Biochemist: The target is YceD, a betaproteobacterial protein known as large ribosomal RNA subunit accumulation protein. Its sequence is: MKRISDAFAFSRERRVVEGKLALSSLERLHDLLAETAGEVGFRIGGLTGERGESLLHLEVSGSLLLACQRCLEAVPFELDVDIFLELLPEGVEVSQDEMEDDTRDFLPVAGKLDVAELVEDEILLALPVAPRHEGCGLPSSVVAGERIHPFAQLAGLRGKLN

The starting design, a 92-residue helical minibinder, is: DDDDDDEVELTDEEIAILKRLLRRLLRLAKSKMSPNLQSYVAEQFKEFLEQFKNLKDAEEKIKKAKTIEEIVDIGFEVLKEIRKKSRRKRKQ

Predicted structure:
């Protein structure tokens, strides 16, 4: 079991913890995986941001085999999470503008931090929604890949939110 | 050209928006934010889902949800359903 007993002290003291989590222990992933053998690696480092804020640097890495129900073959996926989380003490609120600030990612904690739960949440967010699987798929004319250019499309995202 | 019955077709850009909205909801569930902020972000999520006819079940569940934790759960189920339907679509 991986826990940080005082995340604010961890951050303030610039501590680092590294480890591995068995995929078998990350139960919310199981119906998304072709197999549950194996592990993901993680590293959490504490630091202080430019505004004096308590930060955690979270890295999660690993090779996953994602389930494909159609062809019985596994879809390889290389997990590479690399994010900064800003610790938020219990009872502290942020404004709407702060919540929508894409440069900040708040993580409310009372002190203790469950590493497995945090890692599992971040993996669920990182997994591809439509994993690509050569030879299993649609004719190329129906694949929407021609429209998928994340960097070229970024400016248009605001219109779709409103 | 498009098959409406199997369409949970989101571009990479739209998937990125969905994940960003879900990340906001997840943080709100842990932060005990004001009801107004919770309602605002939940409405953004609902409005986004309205664009996709195959996600109307999730939209209806969000309308009935009483806590932001329930909305977060619905959001992760939406990601799971999009993933499941995308694999079946590729069979065609």
């Amino acid at each position: 079991m991986k826990r940080i007993s005082d995340a604010f002290a961890f951050s303030r003291e610039r501590r680092v913890v590294e480890g591995k989590l068995a995929l078998s222990s990350l139960e919310r992933l199981h119906d998304l995986l072709a197999e549950t053998a194996g592990e993901v690696g993680f590293r959490i480092g504490g630091l202080t941001g430019e505004r004096g804020e308590s930060l955690l640097h979270l890295e999660v890495s690993g090779s996953l085999l994602l389930a494909c129900q159609r062809c019985l073959e596994a879809v390889p996926f290389e997990l590479d999470v690399d994010i900064f989380l800003e610790l938020l003490p219990e009872g502290v609120e942020v404004s709407q503008d702060e919540m929508e600030d894409d440069t900040r990612d708040f993580l409310p904690v009372a002190g203790k931090l469950d590493v497995a739960e945090l890692v599992e949440d971040e993996i669920l967010l990182a997994l591809p929604v439509a994993p690509r699987h050569e030879g299993c798929g649609l004719p190329s004319s129906v694949v929407a890949g021609e429209r998928i250019h994340p960097f070229a499309q970024l400016a248009g995202l605001r219109g779709k939110l409103n | 050209d498009d098959d409406d019955d199997d369409e949970v077709e989101l571009t990479d850009e739209e998937i990125a928006i969905l994940k960003r909205l879900l990340r906001r909801l997840l943080r709100l569930a842990k932060s005990k934010m004001s009801p107004n902020l919770q309602s605002y972000v939940a409405e953004q999520f609902k409005e986004f889902l309205e664009q996709f006819k195959n996600l109307k079940d999730a939209e209806e569940k969000i309308k009935k949800a009483k806590t932001i934790e329930e909305i977060v759960d619905i959001g992760f189920e939406v990601l799971k359903e999009i993933r499941k339907k995308s694999r079946r679509k590729r069979k065609q």

What is the site like?

Structural biologist: It mixes acidic and hydrophobic patches. The binder's first helix lies against target Asp105, Asp121, Glu122 and Leu125, and its fourth reaches target Asp31, Leu32, Leu124 and Val129. Every structure and binding effect we discuss is computed, not measured.

Biochemist: Each trial alters the running best, initially the starting design. Does T11E/Q44Y/R90Y strengthen predicted binding?

Structural biologist: No, it gets weaker. Binder position 11 makes no lasting contact either way. Tyr44, in the second helix, gains packing against target Leu154 and Leu157, but Tyr90, in the tail, loses the arginine's contact with target Arg70. The pose shifts too, so no single replacement can be blamed.

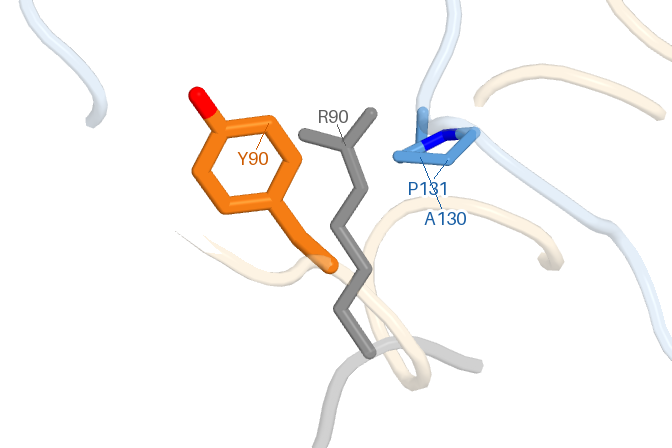
R90Y near target Ala130 and Pro131, with the old binder overlaid on the new pose; old side chains are gray, new ones orange and target residues blue. Dashes in these pictures mark polar contacts in a single prediction; the text goes by what most predictions agree on, which may be fewer bonds.

Biochemist: Does R90K gain or lose predicted affinity?

Structural biologist: Neither. In a shifted pose, lysine still rests against target Arg70, though it brings like charges close. Either basic residue seems acceptable, and the arginine stays.

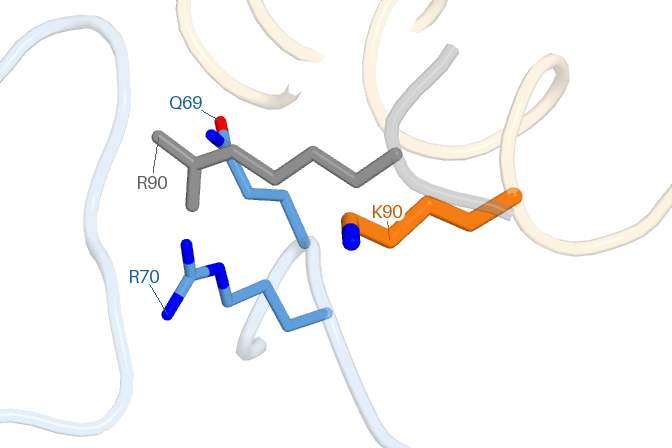
R90K near target Gln69 and Arg70, with the old binder overlaid on the new pose.

Biochemist: Would E14Y/K80H/R90Y tend to improve or spoil binding?

Structural biologist: It is predicted to spoil it. Binder position 14 stays out of contact, and Tyr90 now hydrogen-bonds to target Arg132. However, His80 in the fourth helix gives up the lysine's salt bridge to target Asp31, and binder Arg24 and Lys30 lose theirs as the pose moves. Poorer charge pairing may outweigh the gain.

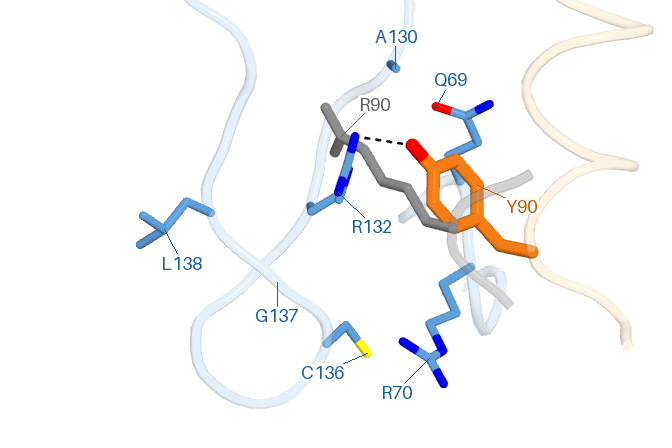
R90Y with target Gln69, Arg70 and Arg132.

Biochemist: Does S34M/I82R/R87Y strengthen binding?

Structural biologist: No, the model has it weaker. The binder's loop residue 34 only grazes the target before and after. Arg82 largely loses the isoleucine's packing on target Val129, and Tyr87 drops the contact with target Gln69. Either loss could matter.

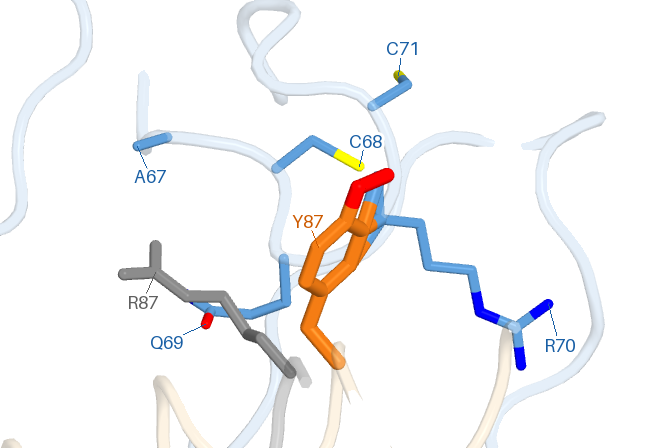
R87Y near target Gln69 and Arg70.

Biochemist: Is affinity gained or lost with D12N/L26R/K91R?

Structural biologist: Predicted affinity falls sharply, and no reliable binding arrangement emerges. In the first helix, Asp12 had a salt bridge to target Arg132 and Leu26 lay against target Asp121, while the tail's Lys91 was free. Removing that negative charge or crowding the helix face might be responsible.

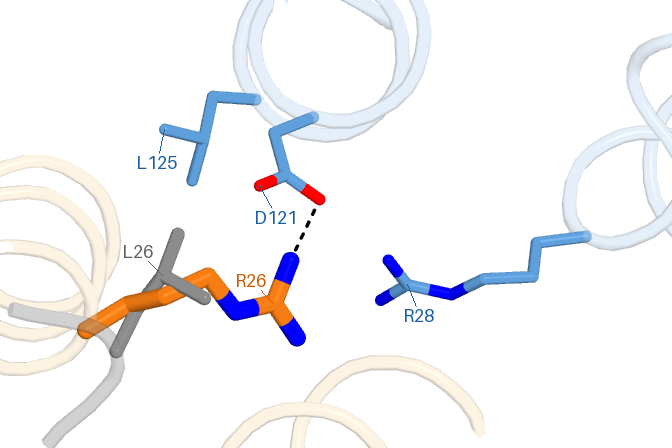
L26R near target Arg28, Asp121 and Leu125.

Biochemist: Does R23Y improve or spoil binding?

Structural biologist: It badly spoils predicted binding, leaving the pose uncertain. Arg23, midway along the first helix, forms salt bridges with target Asp105 and Glu122 and leans on target Leu125. A neutral ring cannot supply that charge pairing.

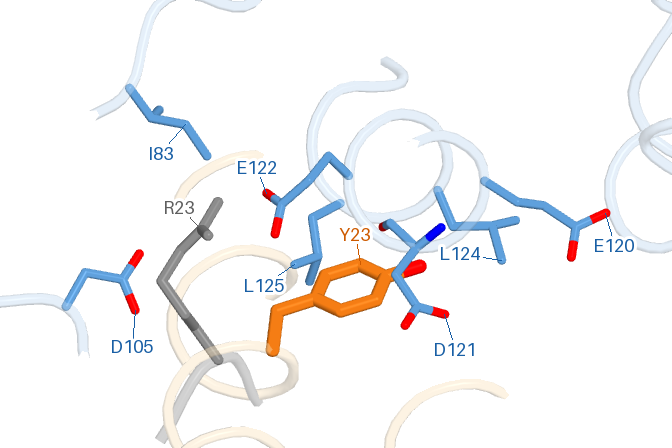
R23Y overlaid on the earlier pose, near target Asp105, Glu122 and Leu125.

Biochemist: Does I17V/L22F/K32R make binding stronger?

Structural biologist: No, it is predicted to be much weaker, with no dependable pose. Binder Ile17 sat against target Leu157 and Leu22 against target Leu125, while Lys32 only brushed target Glu93. Resizing the hydrophobic residues may upset their fit, but the effects cannot be separated.

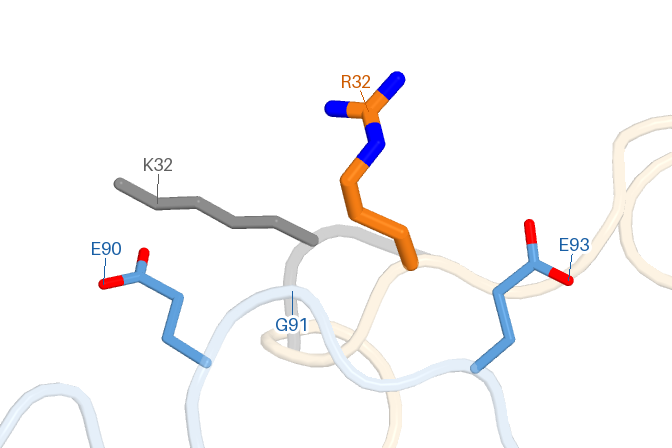
K32R near target Glu90, Gly91 and Glu93.

Biochemist: Does E47V gain or lose affinity?

Structural biologist: Neither, by prediction, although the pose moves. This second-helix position holds no lasting target contact with either side chain, and the replacement is not kept.

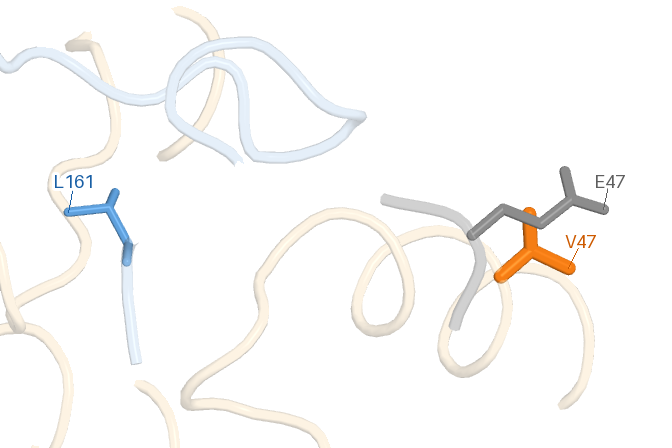
E47V with target Leu161.

Biochemist: Is E13N/L21A/L26E likely to help or harm binding?

Structural biologist: It is expected to do great harm, and the binder cannot be placed reliably. Its Glu13 only skimmed target Gln153, and Leu21 had no stable contact. Glu26 would put a negative charge where leucine met target Asp121, making repulsion plausible but unproven.

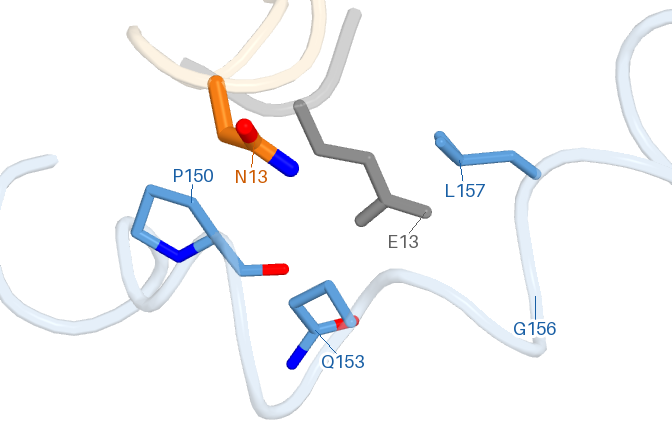
E13N overlaid on the earlier pose, near target Gln153 and Leu157.

Biochemist: Does R23M strengthen binding?

Structural biologist: No, predicted binding weakens and the pose is again uncertain. Methionine is long and flexible like arginine, but cannot form salt bridges with target Asp105 and Glu122. Together with the tyrosine result, this suggests that position 23 needs its charge.

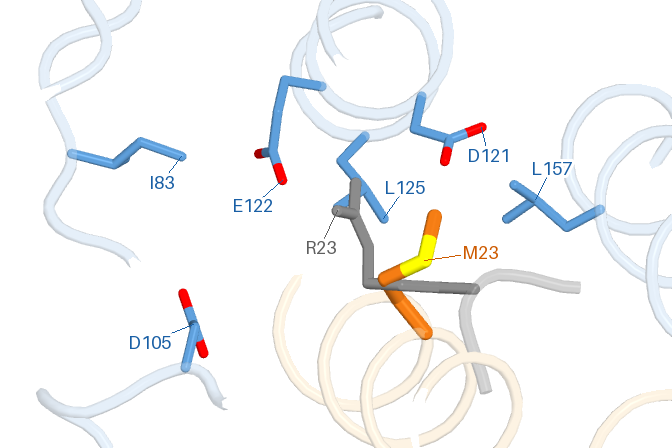
R23M near target Asp105, Glu122 and Leu125.

Biochemist: Does R20K/E59A/F76V gain or lose affinity?

Structural biologist: It gains a great deal of predicted affinity. Lys20, in the first helix, forms a salt bridge with target Asp102, which arginine hardly reached. Third-helix position 59 stays clear of the target. Val76, in the fourth helix, keeps the phenylalanine's contact with target Leu124 but releases Leu125, which binder Leu26 picks up in a shifted pose. Better charge pairing and a snugger fit may both contribute. All three replacements enter the new running best.

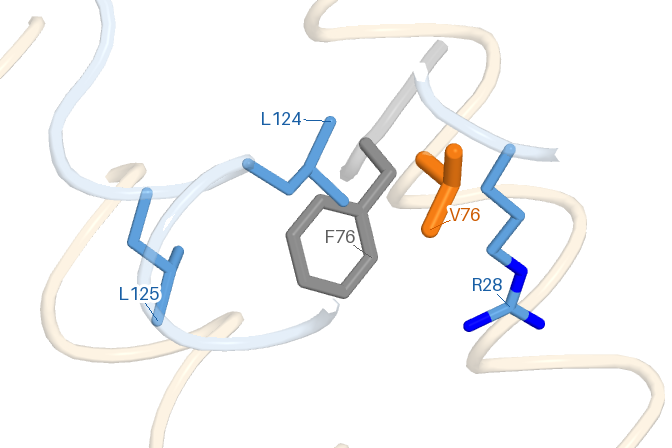
F76V with target Arg28, Leu124 and Leu125.

Biochemist: Would V76N improve or spoil binding?

Structural biologist: It severely spoils modelled binding, and no trustworthy pose remains. Valine was nestled against target Leu124. Phenylalanine also packed there, so the position probably needs a nonpolar side chain rather than a polar amide.

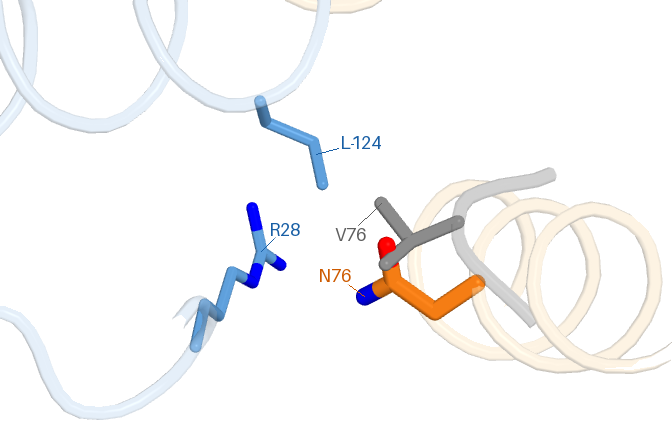
V76N overlaid on the earlier pose, near target Arg28 and Leu124.

Biochemist: Does L26V/R27D/L79F strengthen binding?

Structural biologist: No, it is computed to be far weaker, without a credible pose. Binder Leu26 covered target Asp121 and Leu125, and Leu79 met target Leu124. Arg27 paired with target Asp105 and Glu122, so reversing its charge should repel them, though the other replacements could also hurt.

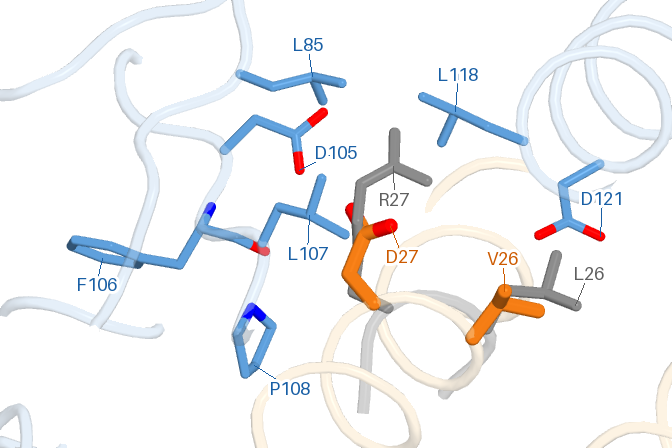
R27D and L26V overlaid on the earlier pose, near target Asp105, Leu107 and Asp121.

Biochemist: Is affinity gained or lost with L37T?

Structural biologist: Predicted affinity is lost. This second-helix residue trades packing against target Met99 for a hydrogen bond to the backbone of target Val94. New salt bridges to target Glu100 appear elsewhere, so the contacts do not fully explain the drop; the hydrophobic contact may be worth more.

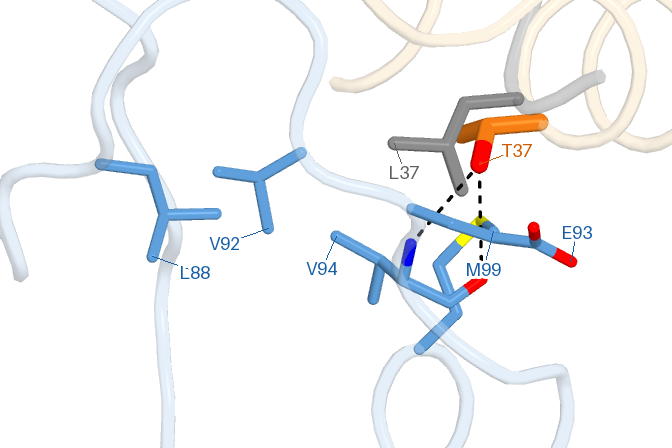
L37T with target Val94 and Met99.

Biochemist: Does R83I tend to improve or spoil binding?

Structural biologist: It improves predicted binding. Isoleucine, in the fourth helix, keeps the arginine's packing on target Leu32 and Val129 while giving up contact with Pro131 and a hydrogen bond to the backbone of Ala67. Binder Lys84 also gains a salt bridge to target Asp31. A nonpolar side chain probably suits this greasy patch better, and the replacement joins the running best.

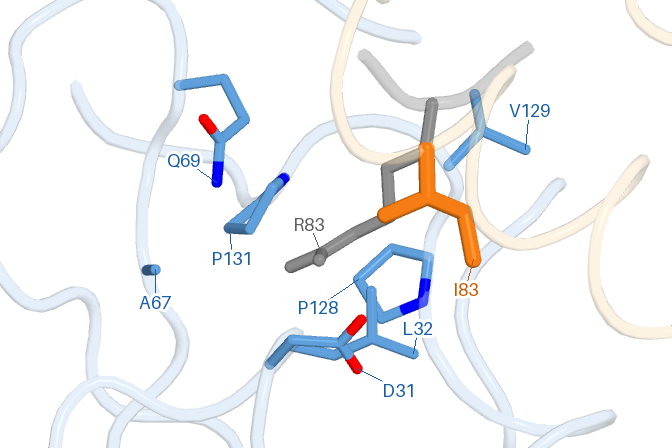
R83I with target Leu32, Val129 and Pro131.

Biochemist: Does R27I/L28F/I82V strengthen binding?

Structural biologist: No, the prediction is much weaker. Binder Ile27 touches target Pro108 but loses the arginine's salt bridges to Asp105 and Glu122 and its packing on Leu85 and Leu107. Binder Phe28 adds contacts with target Leu88 and Met99, while position 82 remains marginal. The lost charge is a likely cause, though it is not isolated.

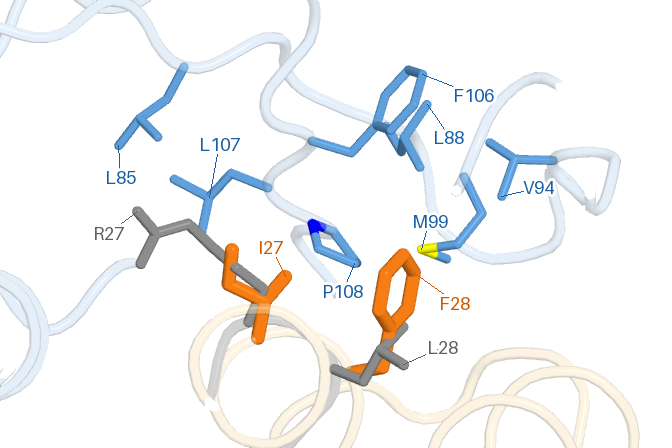
R27I and L28F with target Leu88, Met99 and Pro108.

Biochemist: Does V8E gain or lose affinity?

Structural biologist: Neither, in the model. Neither side chain engages the target from the binder's N-terminal loop, and new backbone hydrogen bonds elsewhere bring no clear benefit, so valine stays.

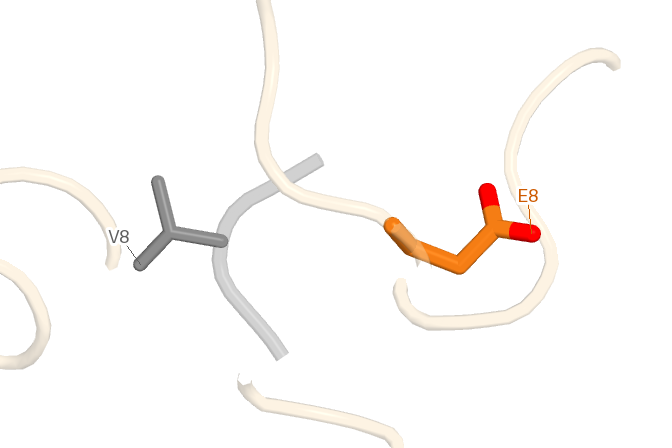
V8E with the old binder overlaid on the new pose and no target residue near enough to draw.

Biochemist: Which design is best overall?

Structural biologist: The one carrying R20K/E59A/F76V/R83I, with a confidently modelled interface and far better predicted binding than the start. Its sequence is: DDDDDDEVELTDEEIAILKKLLRRLLRLAKSKMSPNLQSYVAEQFKEFLEQFKNLKDAAEKIKKAKTIEEIVDIGVEVLKEIIKKSRRKRKQ

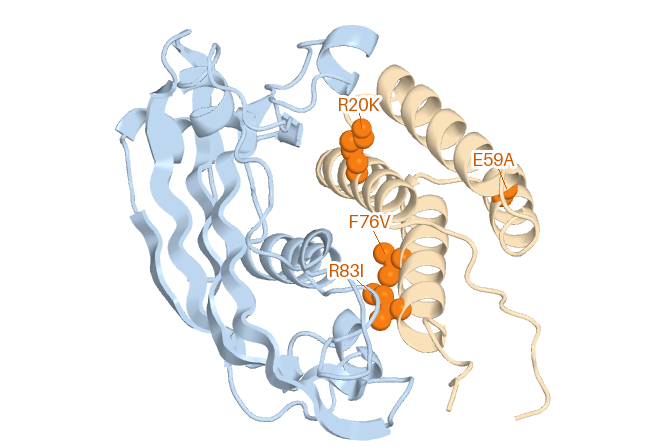
The final complex, with the target pale blue, the binder pale orange and side chains that differ from the start as orange spheres.

Biochemist: What does this target want from a binder?

Structural biologist: The predictions favor a basic first helix, with Lys20 and Arg24 facing target Asp102, Arg23 and Arg27 facing the Asp105 and Glu122 patch, and Lys30 facing Asp121. Binder Lys80 and Lys84 likewise pair with target Asp31. The evidence for charge is clearest at position 23.

They also favor aliphatic side chains on the hydrophobic patches: binder Leu22 and Leu26 on target Leu125, Val76 and Leu79 on Leu124, Leu37 on Met99, and Ile83 on Leu32 and Val129. They argue against neutralizing Arg23 or making positions 37 and 76 polar, and, less directly, against replacing Leu26 or Arg27. Changing noncontacting positions such as 8 and 47 offers little.